User: Which surface of gamma-crystallin S does this 88-residue minibinder cover?

Target: MTGTPVLPFVCPVSQITFYEDKNFQGRHYDSDCDCTDFHMYLSRCNSIRVEGGTWAVYERPNFAGYMYILPRGEYPEYQHWMGLNDRLSSCSAVHLSSGGQYKIQIFEKGDFTGQMYETTEDCPSIMEQFHMREVHSCKVLEGAWIFYELPNYRGRQYLLDKKEYRKPIDWGAASPAIQSFRRIVE

Starting binder: MSKEEVIEFFSKDLKEELKEEEKLRKEYKDYLKRNPGKKISFEEFIKKYLKAVVYYHMIQYFKDYKLEKEIEKDIDELIEKLVKEFAQ

Co-folded model of the target and the binder:
């Protein structure tokens, strides 16, 4: 047997902890990997600690329902992740590209056609900044991003990794109604 | 940012949210569908929604948890005032 490495992974350190009650009280569920259904262990979630990585947390099992992106930090109440209830049931780690750079192209029409706009910065309103009402396709060239259905980072959220998205369903949306977006910064 | 500047920022931001009554009613209907058994009025829902807007953005824009705690009562009072004005 090789000697025990001094690498961080030898300690089973939780990367995300879900708490039943506000302010990190009550029962909790710890995870360092994707979980398809923790509702059986924790029927409500009113606070979260993210000690490492960035996580997507989902209202329903199997990465379904509303989703929220949580970078490292503390979330004492569900309003801190823009939630309106205490129901979370699944989670997955977000795999961010290294490099610290950000670039995204948004397109008026599907399959990367129509008017195109490119930016490296957060956009609180695509209507005001780009005079666009909807996003039908996009290319994430660098970094990871969150699409929001409403201006000012409100409403339903969608995760976009570094890849090409030919139509809204490719980022999990039923419609092209995206009105703001921002970088996922760790 | 000072306490007064943050409160003024949210005063303007929340007033813009309240101009979108059709959106708010759609969000309320969606909330009731997602939360069967919950019995809250539209006014109570708006207060809940505005609180989430403020708390979410305190982390995202200001990243100042000490200030958040200091202004919590001021924000609650602001929300109560704006919702009462909206309900008229």
């Amino acid at each position: 047997m090789t000697g025990t490495p001094v690498l961080p992974f030898v300690c089973p350190v939780s990367q995300i902890t879900f708490y039943e009650d506000k302010n990190f009280q009550g029962r909790h569920y710890d995870s360092d990997c994707d979980c398809t259904d923790f509702h059986m262990y924790l029927s409500r979630c009113n606070s979260i600690r993210v000690e490492g990585g960035t996580w997507a947390v989902y209202e329903r099992p199997n990465f379904a329902g509303y989703m929220y992106i949580l970078p490292r930090g503390e979330y004492p109440e569900y309003q801190h992740w823009m939630g309106l209830n205490d129901r979370l049931s699944s989670c997955s780690a977000v795999h961010l590209s290294s490099g610290g750079q950000y670039k995204i192209q948004i397109f008026e029409k599907g399959d990367f056609t129509g008017q195109m706009y490119e930016t490296t910065e957060d956009c609180p309103s695509i209507m005001e900044q780009f005079h666009m009402r909807e996003v039908h396709s996009c290319k994430v060239l660098e970094g990871a991003w969150i699409f929001y259905e409403l201006p000012n980072y409100r409403g339903r959220q969608y995760l976009l990794d570094k890849k090409e998205y030919r139509k809204p369903i490719d980022w999990g949306a039923a419609s092209p109604a995206i009105q703001s977006f921002r970088r996922i910064v760790e | 940012m000072s306490k007064e500047e943050v409160i003024e920022f949210f005063s303007k931001d929340l007033k813009e949210e309240l101009k979108e009554e059709e959106k708010l009613r759609k969000e309320y209907k969606d909330y009731l569908k997602r939360n069967p058994g919950k019995k809250i009025s539209f006014e109570e829902f708006i207060k809940k929604y505005l609180k989430a807007v403020v708390y979410y953005h305190m982390i995202q824009y200001f990243k100042d948890y000490k200030l958040e705690k200091e202004i919590e009562k001021d924000i609650d009072e602001l929300i109560e005032k704006l919702v009462k004005e909206f309900a008229q």

Reply: It covers the target's short helix from Y78 to W81, the hydrophobic loop residues M82 and L84, and a neighbouring patch containing Y148, Y153, R154 and R182. Binder helix 3 supplies most of the contacts. All structures and binding effects here are computed, not measured.

User: Does E17D+K51L improve affinity? E17 in helix 1 forms a salt bridge with target R154, and K51 in helix 3 grazes target Q79.

Reply: No, predicted affinity drops sharply against the parent, the best design so far. No reliable pose emerges. The shorter aspartate may struggle to reach R154, but either substitution could be responsible.

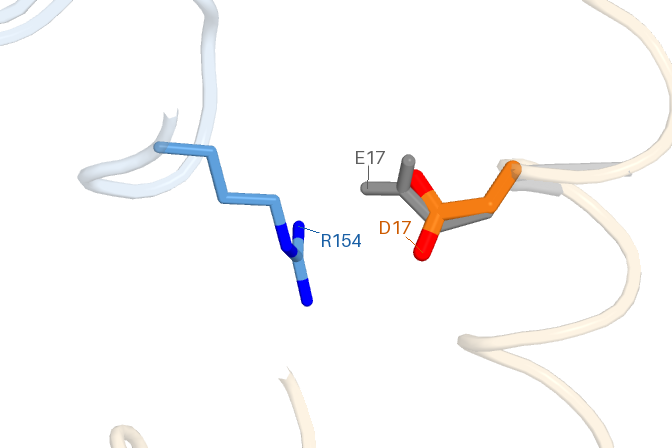
E17D overlaid on the parent's pose near target R154, with the old side chain gray, the new one orange and target residues blue. The close-ups each come from a single predicted structure, whose polar contacts are dashed; the discussion ignores those that don't recur across predictions.

User: I'm worried D13P+Y56F might wreck binding. Should I be? D13 in helix 1 pairs with target R154, while Y56 in helix 3 lies against target W81, M82 and Y148, hydrogen-bonding to the last.

Reply: Yes, binding is predicted to worsen greatly, and the binder's placement is uncertain. Proline may disrupt helix 1, and phenylalanine lacks the hydrogen-bonding hydroxyl.

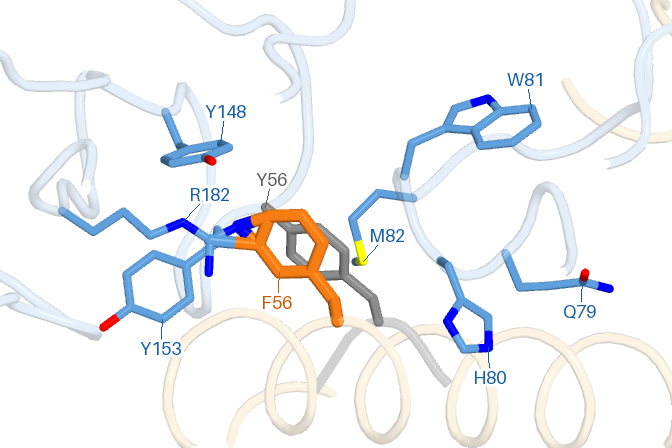
Y56F among target W81, M82 and Y148.

User: Which direction does binding move with R34I+K51T? R34 in helix 2 salt-bridges target E59, touches Y66 and hydrogen-bonds to Y68; binder K51 skims target Q79.

Reply: Steeply downward, the prediction says, with no dependable pose. Isoleucine cannot reproduce arginine's polar contacts, which may contribute.

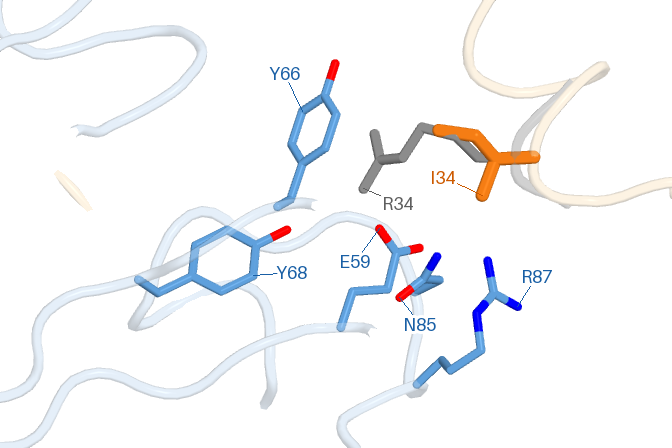
R34I overlaid on the parent's pose near target E59, Y66 and Y68.

User: Is affinity better with D13E+Y56N? This alters the salt bridge to target R154 and the ring against target W81, M82 and Y148.

Reply: No, computed affinity is far lower, and the contacts are unresolved. Glutamate keeps the charge, so losing the ring seems the likelier cause.

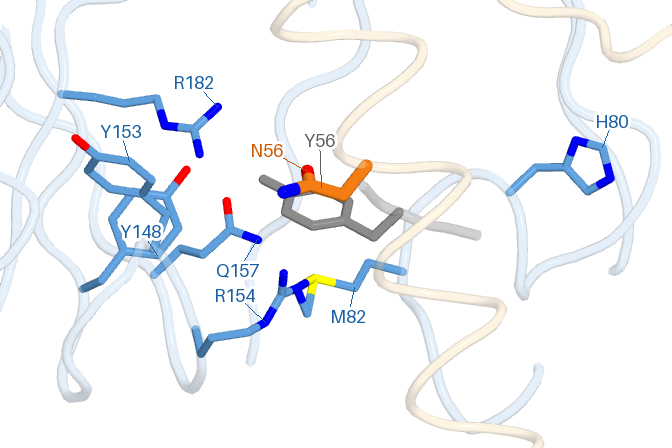
Y56N near target M82, Y148 and Y153.

User: Should I worry about E17M+Y56V? E17 pairs with target R154, and Y56 sits against target W81, M82 and Y148.

Reply: Yes, much weaker binding is expected. This candidate has no trustworthy pose, but removing both a charge and a large ring plausibly costs contacts.

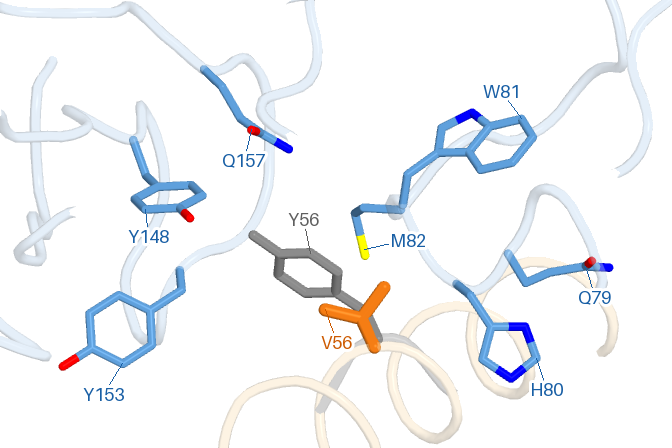
Y56V overlaid on the parent's pose near target W81, M82 and Y148.

User: Which way does A52V+H57F take binding? In helix 3, A52 nestles against target Q79 and M82, while H57 touches target R154 and hydrogen-bonds to the N152 backbone.

Reply: Downward, as modelled. The geometry is uncertain, though valine may crowd a tight spot and phenylalanine cannot make histidine's hydrogen bond.

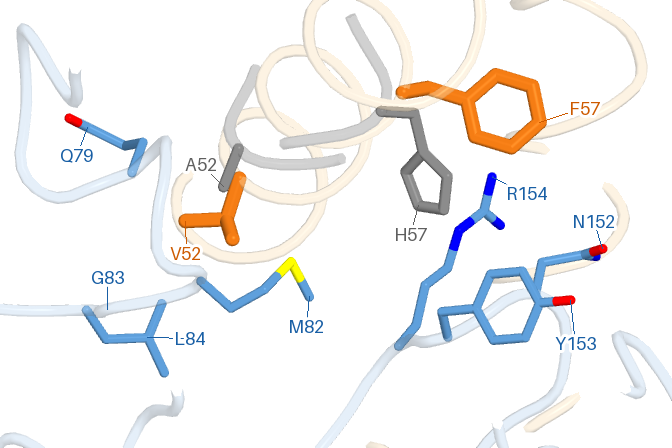
A52V+H57F with target Q79, M82, N152 and R154.

User: Does R34M+Y55N raise affinity? R34 engages target E59, Y66 and Y68, and Y55 in helix 3 rests on target Q79 and H80.

Reply: No, predicted affinity falls a long way. Without a settled pose, I can only suspect the loss of arginine's charge, tyrosine's bulk or both.

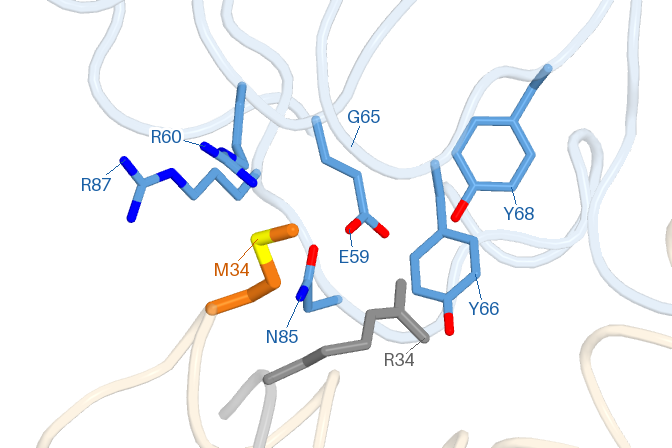
R34M near target E59, Y66 and Y68.

User: Could E17I+I59R ruin binding? E17 touches and salt-bridges target R154, and I59 in helix 3 contacts target Y75 and H80.

Reply: No, it is predicted to enhance binding greatly, and this candidate becomes the parent. I17 still leans on R154. R59 keeps contact with target Y75 and hydrogen-bonds to the E74 backbone, though binder Y49 loses target M82. Arginine's reach to that backbone may help, but neither substitution is tested alone.

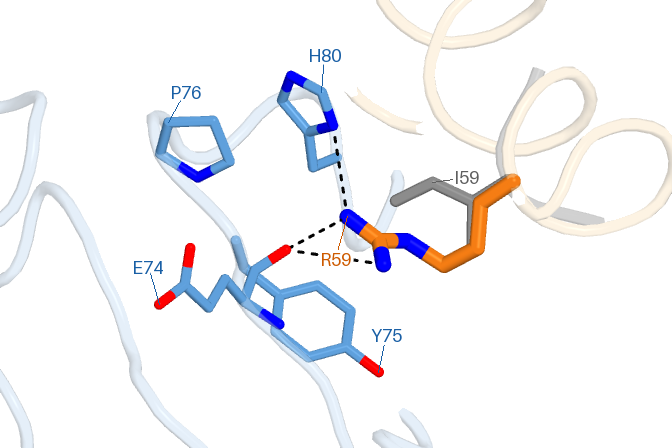
I59R beside target E74, Y75 and H80.

User: Where does binding go with A52Y+H57L? A52 sits against target Q79 and M82; H57 now touches target Y153 and bonds to the N152 backbone.

Reply: Far downward in the prediction, leaving no credible pose. Tyrosine is probably too large for alanine's space, and leucine forfeits the hydrogen bond.

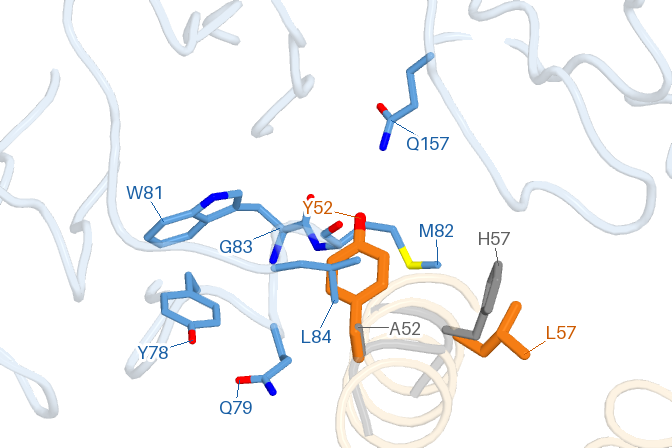
A52Y+H57L overlaid on the parent's pose, with target Q79, M82 and L84.

User: Does E27L+Y65M improve affinity? E27 in helix 2 only brushes target L150, and Y65 in helix 4 has no lasting target contact.

Reply: Yes, computed affinity improves, and both substitutions carry forward. L27 settles against target L150, and M65 reaches target E74. Leucine probably suits a hydrophobic neighbour better than glutamate does, although either change could supply the gain.

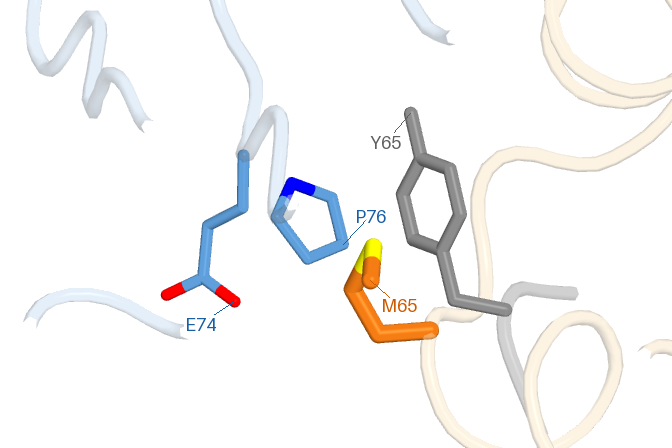
Y65M near target E74 and P76.

User: Is A52V+Q60I a risk to binding? A52 contacts target Q79 and M82, and Q60 in helix 3 hydrogen-bonds to target R182.

Reply: Yes, binding is predicted to worsen severely. V52 adds target L84, and I60 lies against target Y153 and R182. However, binder I17 loses target R154, and binder K48 loses its backbone bond to target Q79. Extra bulk at 52 may unseat the helix.

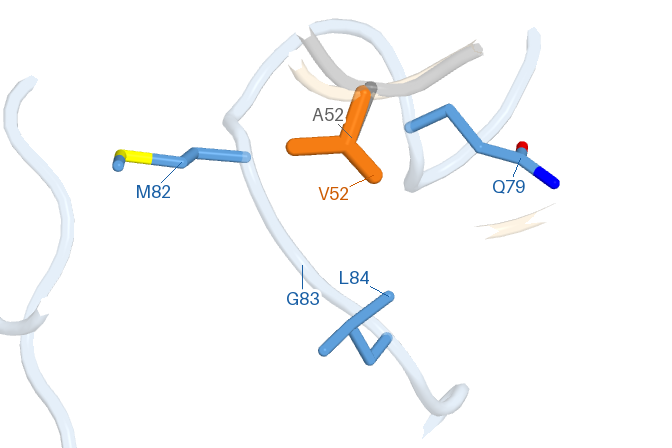
A52V with target Q79, M82 and L84.

User: How does binding move with K23E+Q60I? K23 in helix 2 currently has no stable target contact, and Q60 bonds to target R182.

Reply: Upward, by prediction, making this the parent. E23 touches target L150 and salt-bridges R154, while binder D13 loses its own bridge. I60 again meets target Y153 and R182. Binder D30, K48 and Y49 gain hydrogen bonds to target Y66, the L84 backbone and R154, respectively. An acid plausibly suits R154, and the result points toward A52V as the previous candidate's problem.

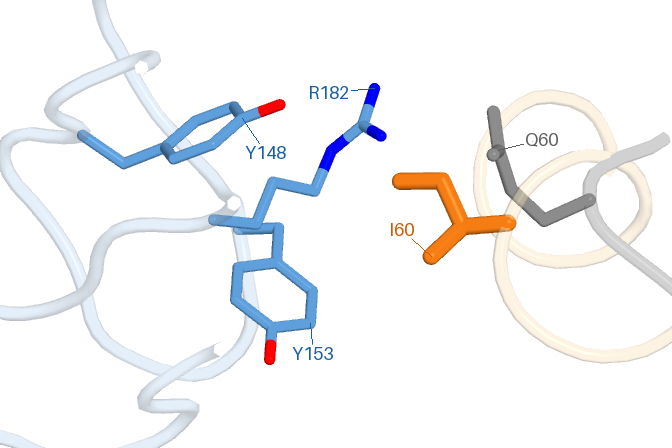
Q60I among target Y148, Y153 and R182.

User: Does affinity benefit from D30P+Y56F? D30 in helix 2 bonds to target Y66; Y56 touches target W81, M82 and Y148 and bonds to Y148 and R182.

Reply: No, modelled affinity drops heavily. P30 makes no persistent contact. F56 touches target M82, Y148 and Y153 without those hydrogen bonds, and binder I17 and E23 both lose target R154. A distorted helix, the missing hydroxyl or both could explain it.

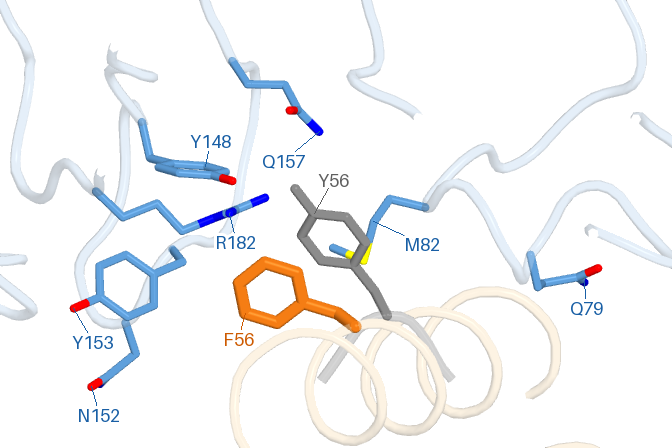
Y56F with target M82, Y148, Y153 and R182.

User: Should L27V+I60M concern me? L27 rests on target L150, and I60 on target Y153 and R182.

Reply: Yes, far weaker binding is predicted. The binder shifts, V27 loses L150, and M60 meets target P71 instead. Binder D13 replaces E23 in the bridge to target R154, and binder F45 leaves target L84. Valine may be too short, or methionine may favor another seating.

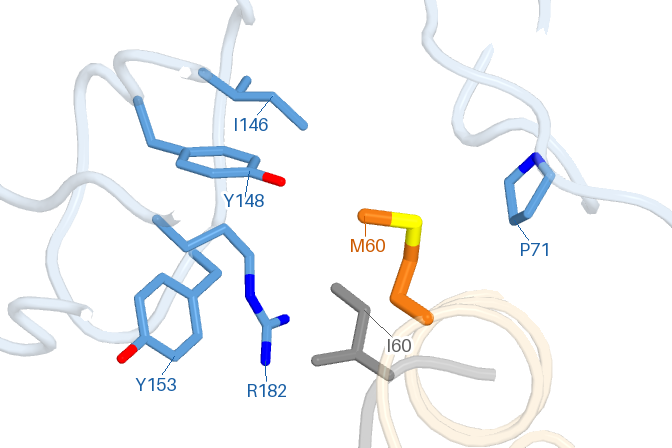
I60M near target P71, Y153 and R182.

User: Which direction does binding take with R34L+Y61T? R34 contacts target E59, Y66 and, through its backbone, R87; Y61 in helix 3 lies against target Y153.

Reply: Sharply downward, as computed. In a shifted pose, L34 touches target Y66 and L84 and bonds through its backbone to N85, while T61 bonds to target R182. Binder L27 loses target L150. The new contacts probably cannot repay the lost E59 salt bridge and aromatic packing.

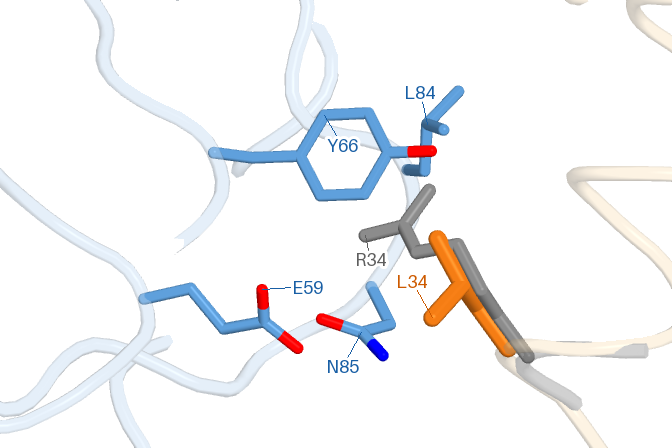
R34L, with the parent overlaid on the new pose, near target E59, Y66, L84 and N85.

User: Which candidate is best overall, and what does this target want?

Reply: The best carries E17I+K23E+E27L+I59R+Q60I+Y65M. It is predicted to bind far better than the start, with a confidently modelled interface.

Its sequence: MSKEEVIEFFSKDLKEILKEEEELRKLYKDYLKRNPGKKISFEEFIKKYLKAVVYYHMRIYFKDMKLEKEIEKDIDELIEKLVKEFAQ

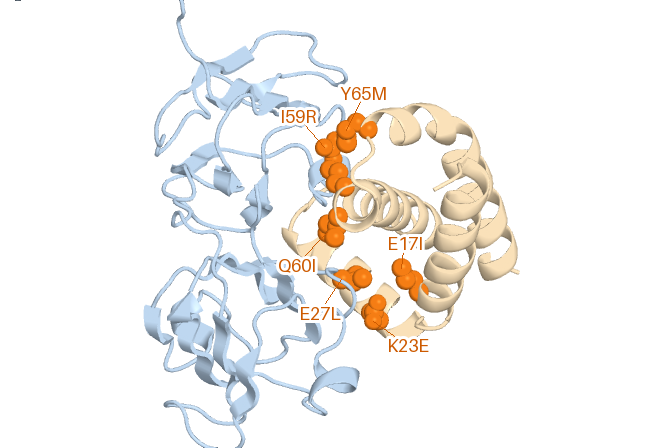
The final complex, with the target pale blue, the binder pale orange and side chains that differ from the start as orange spheres.

Along binder helix 3, the predictions favor a small alanine at 52 against target Q79 and M82, and a tyrosine at 56 offering both ring and hydroxyl to target Y148. They also favor aromatics at 55 and 61 for target H80 and Y153, hydrogen-bond donors at 57 and 59 for the target backbone, and isoleucine at 60 beside target Y153 and R182.

Elsewhere on the binder, they favor hydrophobic side chains at 17 and 27 against target R154 and L150, an acid at 23 for R154, and arginine at 34 for target E59.

They disfavor prolines in helices 1 and 2, enlarging A52, and replacing R34, Y56 or H57. Because every substitution comes paired with another, these single-position preferences remain inferences.